Mutating an antibody Fv against a Paludibacter DUF4974 domain-containing protein

Target sequence (possibly one domain of the protein): MNYRKWTLTFFFITTFTVAQSQNIGKTKLEWNYNGTLDNVLKAIGDDYNIHFVYDSLQLQNINVTYYAFEENTLSRLFDEWKNQWNLFSYVEKDRTVLITNKPLTHNERKERITELTKK

Starting Fv: VH: QVQLVQSGAEVKKPGSSVKVSCKASGGSSSLRSVYISWVRQAPGQGLEWMGGIRPRYGLINYAQKFQGRVTITADESTSTAYMELSSLRSEDTAVYYCARYNRKTKEQVWGQGTTVTVSS VL: DIQMTQSPSSVSTSVGDRVTITCRASQDVGKHFAWYQQKPGKAPKLLIYDVTKLQSGVPSRFSGSGSGTDFTLTISTLQPEDFATYYCQQAFGAAPTFGGGTKVDIK

Modelled complex:
């Protein structure tokens, strides 16, 4: 399995190197994210090469702020989302994370991913 | 080779507002992969970050000192970012810079600066 | 916010000298640390990012070091074009902040 180290350079007057973790849950946020969860997931997905699959209408009214100094991992955020907003995060193949508002079986996850990516 | 051109110098009275523009030209002017920061420098003083925007995702951060007085926006159709500072005071006299990083090209570019003078 | 304390505030020096500028952060900033150069009437220019990495086009006489809260910019052999003001900057906290600057002047 090839793991490519992404050099993620952000301009808030400086740059930094971001390593892409093979274990998505261990991904450590090294940037500040402030906005709706929908927009934040788009940014995190672009930054760490993660394909988040979700119904954007379900996430548009959730506001989050994550600072680099908090040393958040995605696993910790998945737990936060479950505890606070009853959102279920499923790590799937091909660096895909499905987020749902109810628990799903394996077959339901596959169907839901297909449904949401068709748009 | 992207260049950032800022709007011209302004002289303002206390209590008014100023809106500085920052337009990208040359090279790729798209805002899809860019981060834009606003940094000011008072005469004889150091650099002070005011806030920044990630236009594609609508993510905006403001320095706490300027929260409530500063509004940062971007217009993708014109490749232009804006910073508006309200309720101006004499201590807001400074040169205001925009700075842009393109994640795709990895370019870091600064505008020429805009002098704002606040005097009674 | 994270305070950045730069020293010295100025240094008088000669071409060919080694110049060392220090910067202390009020808390651990990890690798989220940079150095900038600014000449009068011009925008700042990024020199070093991630503590030690030279930006493209920056001469190798510039080097950065340090970790945690204490950081150093070194100019190994000062050139005439290096007379400028230098700023440290952290990007770890909720907002990036800069040091007060170090003016490097001809003696």
């Amino acid at each position: 399995m090839n793991y490519r180290k992404w050099t993620l350079t952000f301009f808030f007057i400086t740059t930094f190197t971001v390593a892409q973790s093979q274990n998505i849950g261990k991904t450590k946020l090294e940037w500040n994210y402030n906005g709706t969860l929908d927009n934040v997931l788009k940014a995190i997905g672009d930054d760490y090469n993660i394909h988040f699959v979700y119904d954007s209408l379900q996430l548009q009214n959730i506001n989050v702020t994550y600072y680099a100094f908090e040393e958040n991992t995605l696993s910790r955020l998945f737990d936060e989302w479950k505890n606070q907003w009853n959102l279920f995060s499923y790590v799937e193949k091909d660096r895909t994370v499905l987020i749902t508002n109810k628990p799903l079986t394996h077959n339901e996850r596959k169907e839901r991913i297909t449904e949401l990516t068709k748009k | 080779q992207v260049q950032l051109v800022q709007s011209g110098a302004e002289v303002k009275k206390p209590g008014s507002s100023v809106k500085v523009s920052c337009k990208a030209s040359g090279g790729s002017s798209s805002l899809r992969s860019v981060y834009i920061s606003w940094v000011r420098q008072a005469p004889g003083q150091g650099l002070e970050w005011m806030g920044g925007i990630r236009p594609r995702y609508g993510l905006i951060n403001y320095a706490q000192k300027f929260q409530g007085r500063v509004t940062i926006t971007a217009d993708e159709s014109t490749s232009t970012a804006y910073m508006e500072l309200s309720s101006l005071r004499s201590e807001d006299t400074a040169v205001y810079y925009c700075a842009r990083y393109n994640r795709k090209t990895k370019e870091q570019v600064w505008g020429q600066g805009t002098t704002v003078t606040v005097s009674s | 916010d994270i305070q950045m304390t730069q020293s010295p505030s100025s240094v008088s020096t000669s071409v060919g000298d080694r110049v060392t500028i220090t910067c202390r952060a009020s808390q651990d900033v990890g690798k989220h640390f940079a150095w900038y150069q600014q000449k009068p009437g011009k925008a700042p220019k990024l020199l070093i990012y991630d503590v030690t990495k030279l930006q493209s086009g920056v001469p190798s006489r510039f080097s950065g070091s340090g970790s945690g809260t204490d950081f150093t910019l070194t100019i190994s052999t000062l050139q005439p074009e290096d007379f400028a003001t230098y700023y440290c900057q952290q990007a770890f906290g909720a907002a990036p902040t800069f040091g007060g600057g170090t003016k490097v002047d001809i003696k």

The target site comprises a loop from Lys28 to Gly35, a helical stretch from Asn39 to Asp47, and a loop from Tyr67 to Asn72. The starting Fv also touches target Phe10 and Phe11. Numbering is sequential along each chain. Antibody residues are labelled VH or VL, and unlabelled residues belong to the target.

All structures and binding effects here are model predictions, not experimental findings. Each candidate is made from and compared with the template, the best design so far.

1. Q: What follows from VH S37W, Y57G and N61Q with VL Q89I? A: Predicted binding is much weaker, and the template stays. No reliable binding pose emerges. In the template, VH Tyr57 of CDR-H2 lies against Lys42, Ala43 and Asp46 and hydrogen-bonds to Asp46, while the other mutated residues only graze the target. Glycine removes that ring, a plausible but unisolated cause.

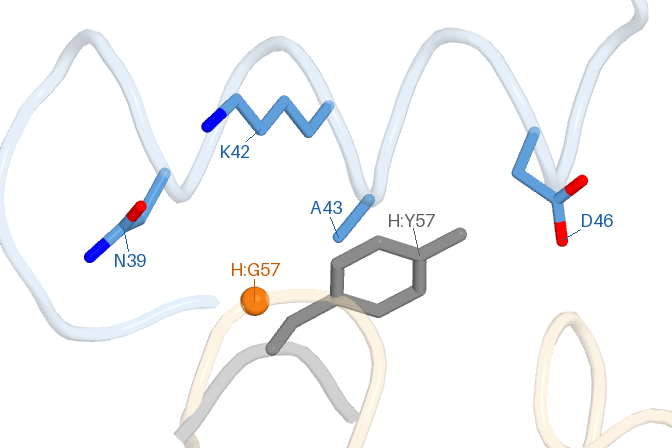
VH Y57G beside target Asn39, Lys42, Ala43 and Asp46, with the old side chain gray, the new one orange and the target blue. Dashes in these pictures mark polar contacts in a single prediction; only those that persist from model to model count as bonds in the text.

2. Q: How do VH R54F, A99E and R103L with VL A91G fare? A: The set is predicted to be very damaging and is dropped. VH Arg54 forms a salt bridge with Asp47, and VH Arg103 with Asp46 and Asp47; neither alanine has a steady contact. Removing both positive charges while adding a negative one may suit this acidic patch poorly, but the candidate has no dependable pose to inspect.

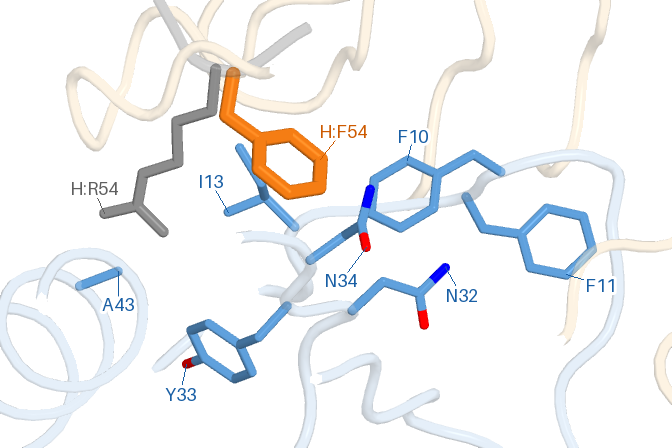
VH R54F, with target Phe10, Phe11, Asn32, Tyr33, Asn34 and Ala43.

3. Q: What about VH Y35I, S37I, A99P and R103N? A: Predicted binding is weaker, so the template stands. The mutations remove the VH Tyr35 ring that rests on Phe10 and Phe11 and the VH Arg103 charge, and proline may constrain CDR-H3. The new pose is too uncertain to assign blame.

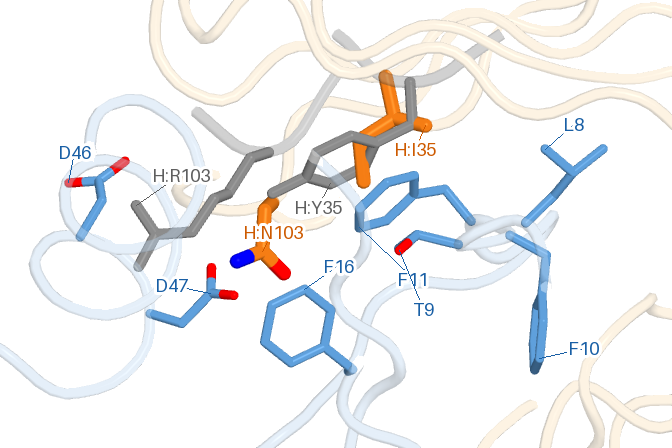
VH R103N and Y35I, with target Phe10, Phe11, Asp46 and Asp47.

4. Q: What happens with VH Y57W and L59Q in CDR-H2? A: The pair is predicted to be damaging and is discarded, with no reliable pose. Tryptophan keeps an aromatic face for the helix but lacks tyrosine's hydroxyl. Glutamine puts a polar amide where VH Leu59 packs against Asn39, which may be the costlier change.

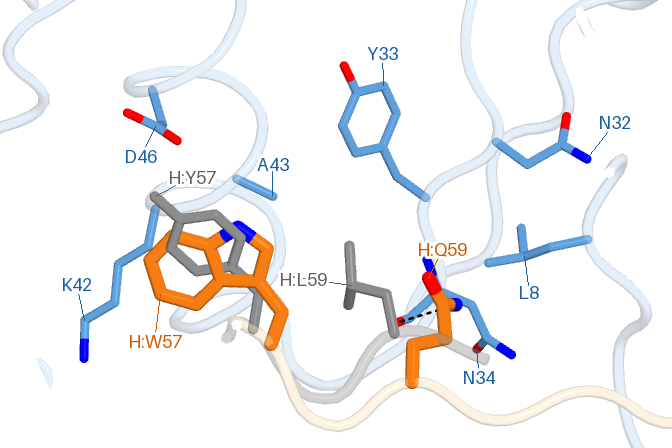
VH Y57W and L59Q, with target Asn32, Tyr33, Asn34, Lys42, Ala43 and Asp46.

5. Q: How does VH Y101L with VL F92Q compare? A: Predicted binding is weaker, and neither mutation is kept. VH Tyr101 only brushes Phe11, whereas VL Phe92 in CDR-L3 rests on Phe69. Glutamine may replace that nonpolar contact poorly, although no trustworthy pose shows this.

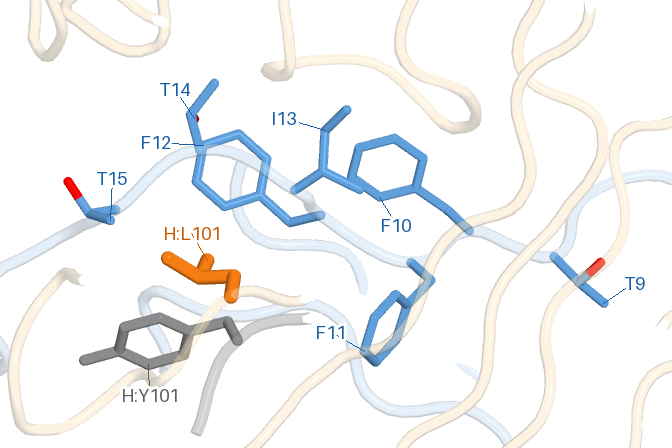
VH Y101L, with target residues Thr9 to Thr15.

6. Q: What is the effect of VH Y57I with VL F92R? A: Much weaker binding is predicted, leaving the template unchanged. The candidate gives up aromatic rings at both the helix and Phe69, and its pose is unresolved. Branched isoleucine may cover the helix less well than a flat ring.

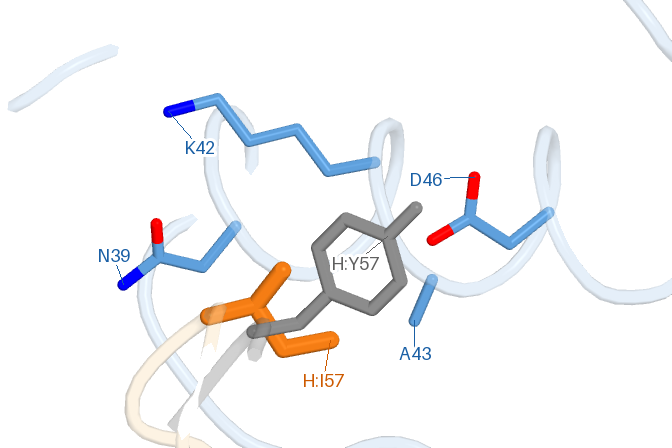
VH Y57I, with target Asn39, Lys42, Ala43 and Asp46.

7. Q: What do VH L31R and VL H32K do? A: The pair is predicted to be advantageous and becomes the template. VL His32 in CDR-L1 barely reaches Glu30, whereas the longer lysine hydrogen-bonds to its backbone. The pose shifts, and VH Leu59 gains packing on Val40. VH position 31 has no steady contact before or after, so the contacts do not explain any contribution it makes.

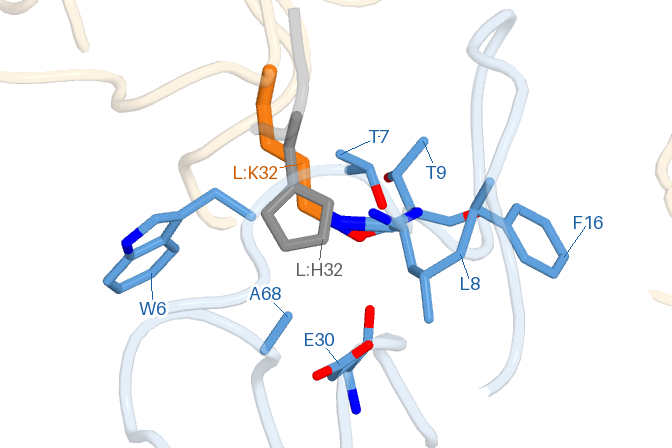
VL H32K, with target Glu30, Ala68 and residues Trp6 to Thr9.

8. Q: What comes of VL A94R and P96Y in CDR-L3? A: Predicted binding is stronger, and both are carried forward. VL Arg94 packs on Tyr67 as alanine did, and VL Tyr96 just reaches Asn32, where proline had no steady contact. As the pose shifts, VH Leu59 gains Tyr33 and VL Phe92 gains Ala68, while the VH Ile60 backbone loses a hydrogen bond to Asn34. The benefit may come from this reseating.

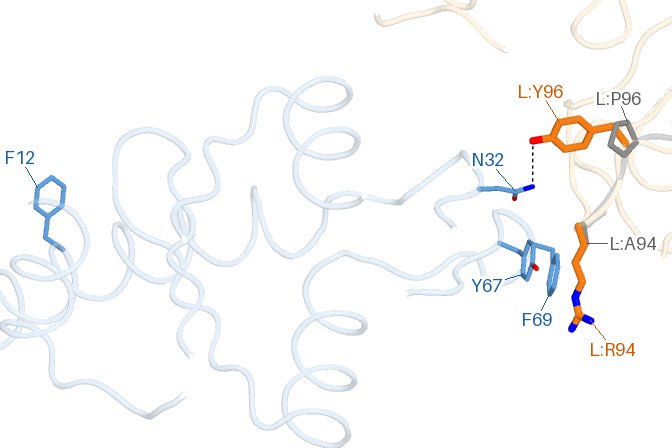
VL A94R and P96Y, with target Phe12, Asn32, Tyr67 and Phe69.

9. Q: How do VH Y57S, N61K and R103K with VL Y96T perform? A: The set is predicted to be severely damaging and is rejected. The Fv adopts a different pose. VH Ser57 leaves the helix and only grazes Glu30, VH Lys61 meets Trp31, and VL Thr96 has no steady contact. VH Lys103 keeps its charge but moves from Trp31 and Asp47 to Phe69 and Glu70. Losing the ring at VH 57 may have unmoored the Fv.

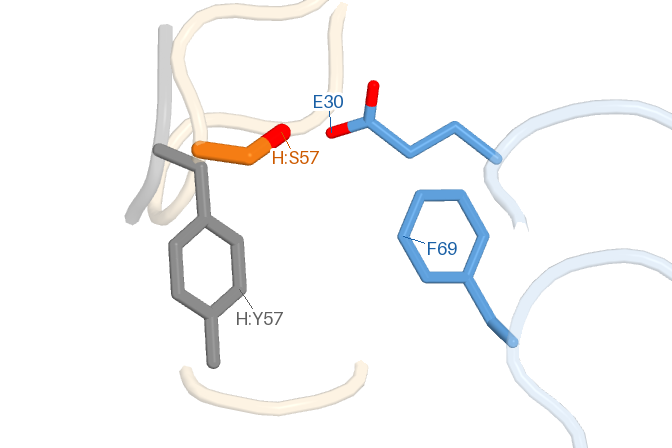
VH Y57S, with target Glu30 and Phe69 and the old binder laid onto the new pose.

10. Q: What results from VH R32H, I60Q and R103Y with VL K32N? A: Weaker binding is predicted, so the template remains. In a shifted pose, VH His32 lacks arginine's salt bridge to Asp46, and VH Tyr103 loses the bridge to Asp47 and barely meets Trp31. VL Asn32 loses lysine's bond to the Glu30 backbone, while VH position 60 still bonds to Asn34 through its backbone. These losses together may explain the result.

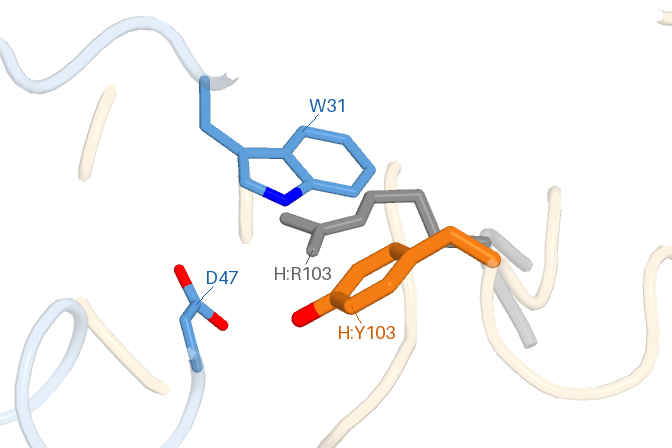
VH R103Y, with target Trp31 and Asp47.

11. Q: What if VH Y57W is paired with VL F92R? A: The pair is predicted to be tolerated, with no clear gain, and is not adopted. VH Trp57 keeps the helix packing and the backbone bond to Asn39 but loses the hydrogen bond to Asp46. VL Arg92 still lies on Ala68 and Phe69 and adds a salt bridge to Glu71. This casts suspicion on VH L59Q in candidate 4 and VH Y57I in candidate 6, although their template was different.

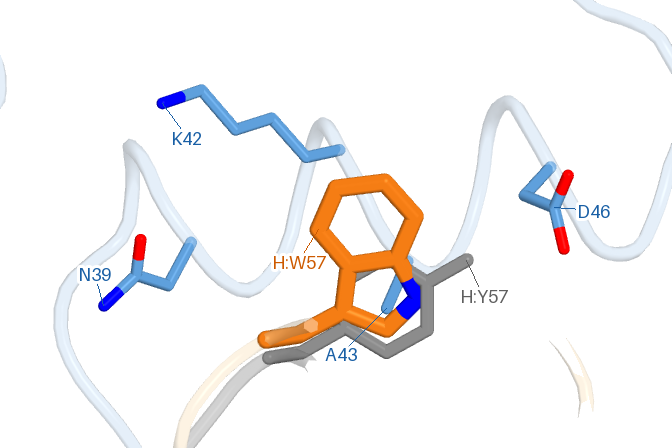
VH Y57W, with target Asn39, Lys42, Ala43 and Asp46.

12. Q: Where do VH L59Y and VL G93A lead? A: Predicted binding is far weaker, with no credible pose, and both are dropped. VH Leu59 sits against Tyr33, Asn39 and Val40, where tyrosine may be too bulky. VL Gly93 bonds to Asn32 through its backbone, and even a methyl group might disturb that approach. Either could be responsible.

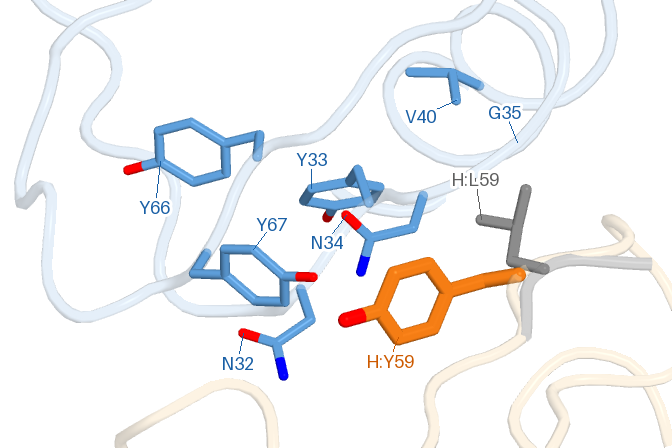
VH L59Y laid onto the earlier design's pose, with target residues Asn32 to Gly35, Val40 and Tyr67.

13. Q: How does the Fv respond to VH R103Y with VL R94Y? A: The pair is predicted to be damaging, and the template holds. The tyrosines keep the arginines' packing, VH 103 on Trp31 and VL 94 on Tyr67. However, the salt bridge to Asp47 disappears, and VH Leu59 leaves Tyr33. A regained VH Ile60 backbone bond to Asn34 apparently does not compensate.

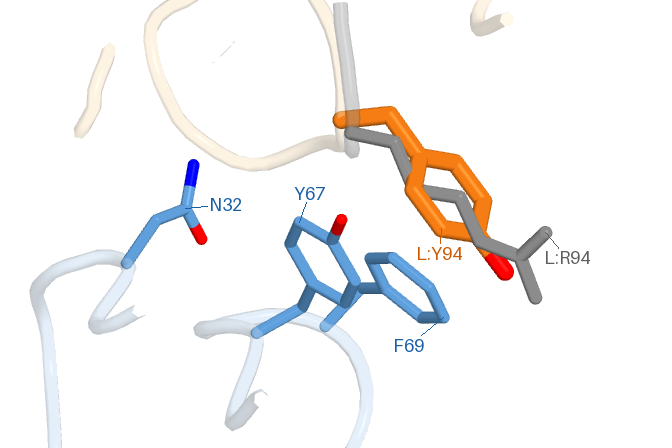
VL R94Y, with target Asn32, Tyr67 and Phe69.

14. Q: What about VH R32L, I60R and N61F with VL F92L? A: Predicted binding is about the same, so the template is retained. VH Leu32 swaps a salt bridge with Asp46 for packing, VH Arg60 bonds to Asn34 through its backbone, and VH Phe61 covers Asn32, Tyr33 and Asn34. VL Leu92 keeps Ala68 and Phe69 but not Glu71. Elsewhere, VH Ser33 and Arg54 gain hydrogen bonds to the helix, while VH Leu59 loses Tyr33 and Val40. Gains and losses seem to cancel.

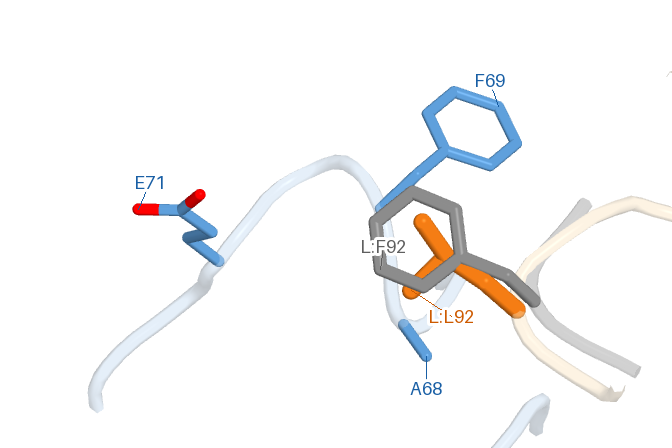
VL F92L, with target Ala68, Phe69 and Glu71.

15. Q: What follows from VH S33Y, Y35I and R103I with VL K31Y? A: The set is predicted to be advantageous and becomes the template. Positions that lacked steady contacts now reach the target: VH Ile35 packs on Trp31, VL Tyr31 on Lys28, and VH Tyr33 brushes Asp46 and Asp47. VH Ile103 gives up Trp31 and the Asp47 salt bridge to lie against Glu30. VH Arg54 and Asn61 also close around Trp31, and VH Asn61 bonds to the Asn32 backbone. Enclosing the tryptophan may outweigh the lost bridge, though no single mutation can be credited. VH Y35I also appeared in candidate 3, so its surroundings probably matter.

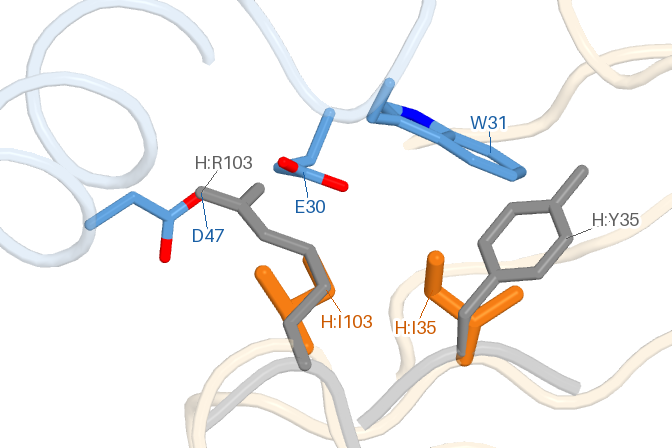
VH R103I and Y35I, with target Glu30, Trp31 and Asp47 and the old binder laid onto the new pose.

16. Q: How do VH G52I and L59E with VL F92H and Y96T fare? A: Much weaker binding is predicted, and the set is discarded without a reliable pose. Isoleucine may crowd Trp31, which VH Gly52 just touches, and glutamate puts a charge where VH Leu59 meets Asn39 and Val40. VL His92 is more polar than the phenylalanine lying along Ala68 to Glu71, and VL Thr96 shortens a side chain that skims Glu30 to Asn32. These effects cannot be separated.

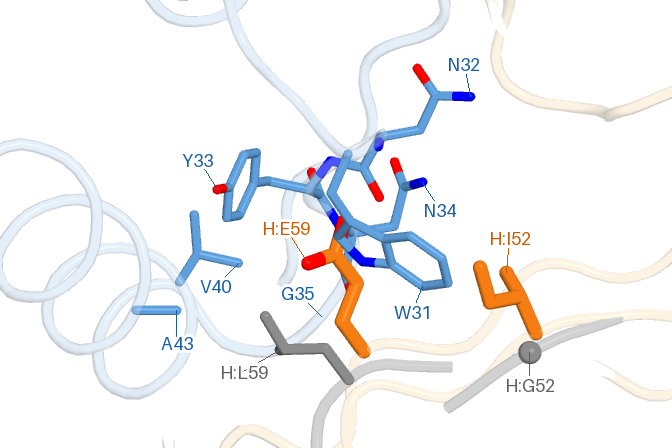
VH L59E and G52I laid onto the earlier design's pose, with target residues Trp31 to Gly35, Val40 and Ala43.

The best design is candidate 15, with a confidently modelled interface and far stronger predicted binding than the start. It carries VH L31R, S33Y, Y35I and R103I, and VL K31Y, H32K, A94R and P96Y.

Final Fv: VH: QVQLVQSGAEVKKPGSSVKVSCKASGGSSSRRYVIISWVRQAPGQGLEWMGGIRPRYGLINYAQKFQGRVTITADESTSTAYMELSSLRSEDTAVYYCARYNIKTKEQVWGQGTTVTVSS VL: DIQMTQSPSSVSTSVGDRVTITCRASQDVGYKFAWYQQKPGKAPKLLIYDVTKLQSGVPSRFSGSGSGTDFTLTISTLQPEDFATYYCQQAFGRAYTFGGGTKVDIK

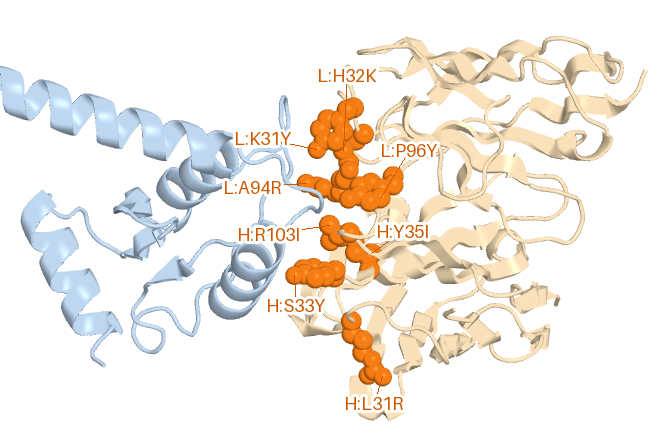
The whole final complex, with the target pale blue, the binder pale orange and side chains that differ from the start as orange spheres.

On the helix, the predictions favor an aromatic ring at VH 57 over Lys42, Ala43 and Asp46, leucine at VH 59 against Asn39 and Val40, and VH Arg54 paired with Asp47, which VH Lys104 also touches. At the first loop, they favor enclosing Trp31 with VH Ile35, Arg54 and Asn61, placing VL Tyr31 on Lys28, and offering Glu30 positive partners, VL Lys32 and VH Lys106. VH Asn61 and the VL Gly93 backbone supply hydrogen bonds to Asn32. At the second loop, VL Arg94 rests on Tyr67, and VL 92 needs to cover Ala68 and Phe69, as phenylalanine, leucine and arginine can.

The predictions disfavor candidates with a non-aromatic residue at VH 57, a polar or bulkier one at VH 59, or added bulk at VH 52 or VL 93, though each was tested only alongside other mutations. Not every salt bridge needs preserving: VH 103 can give up its charge in a design that packs more fully around Trp31.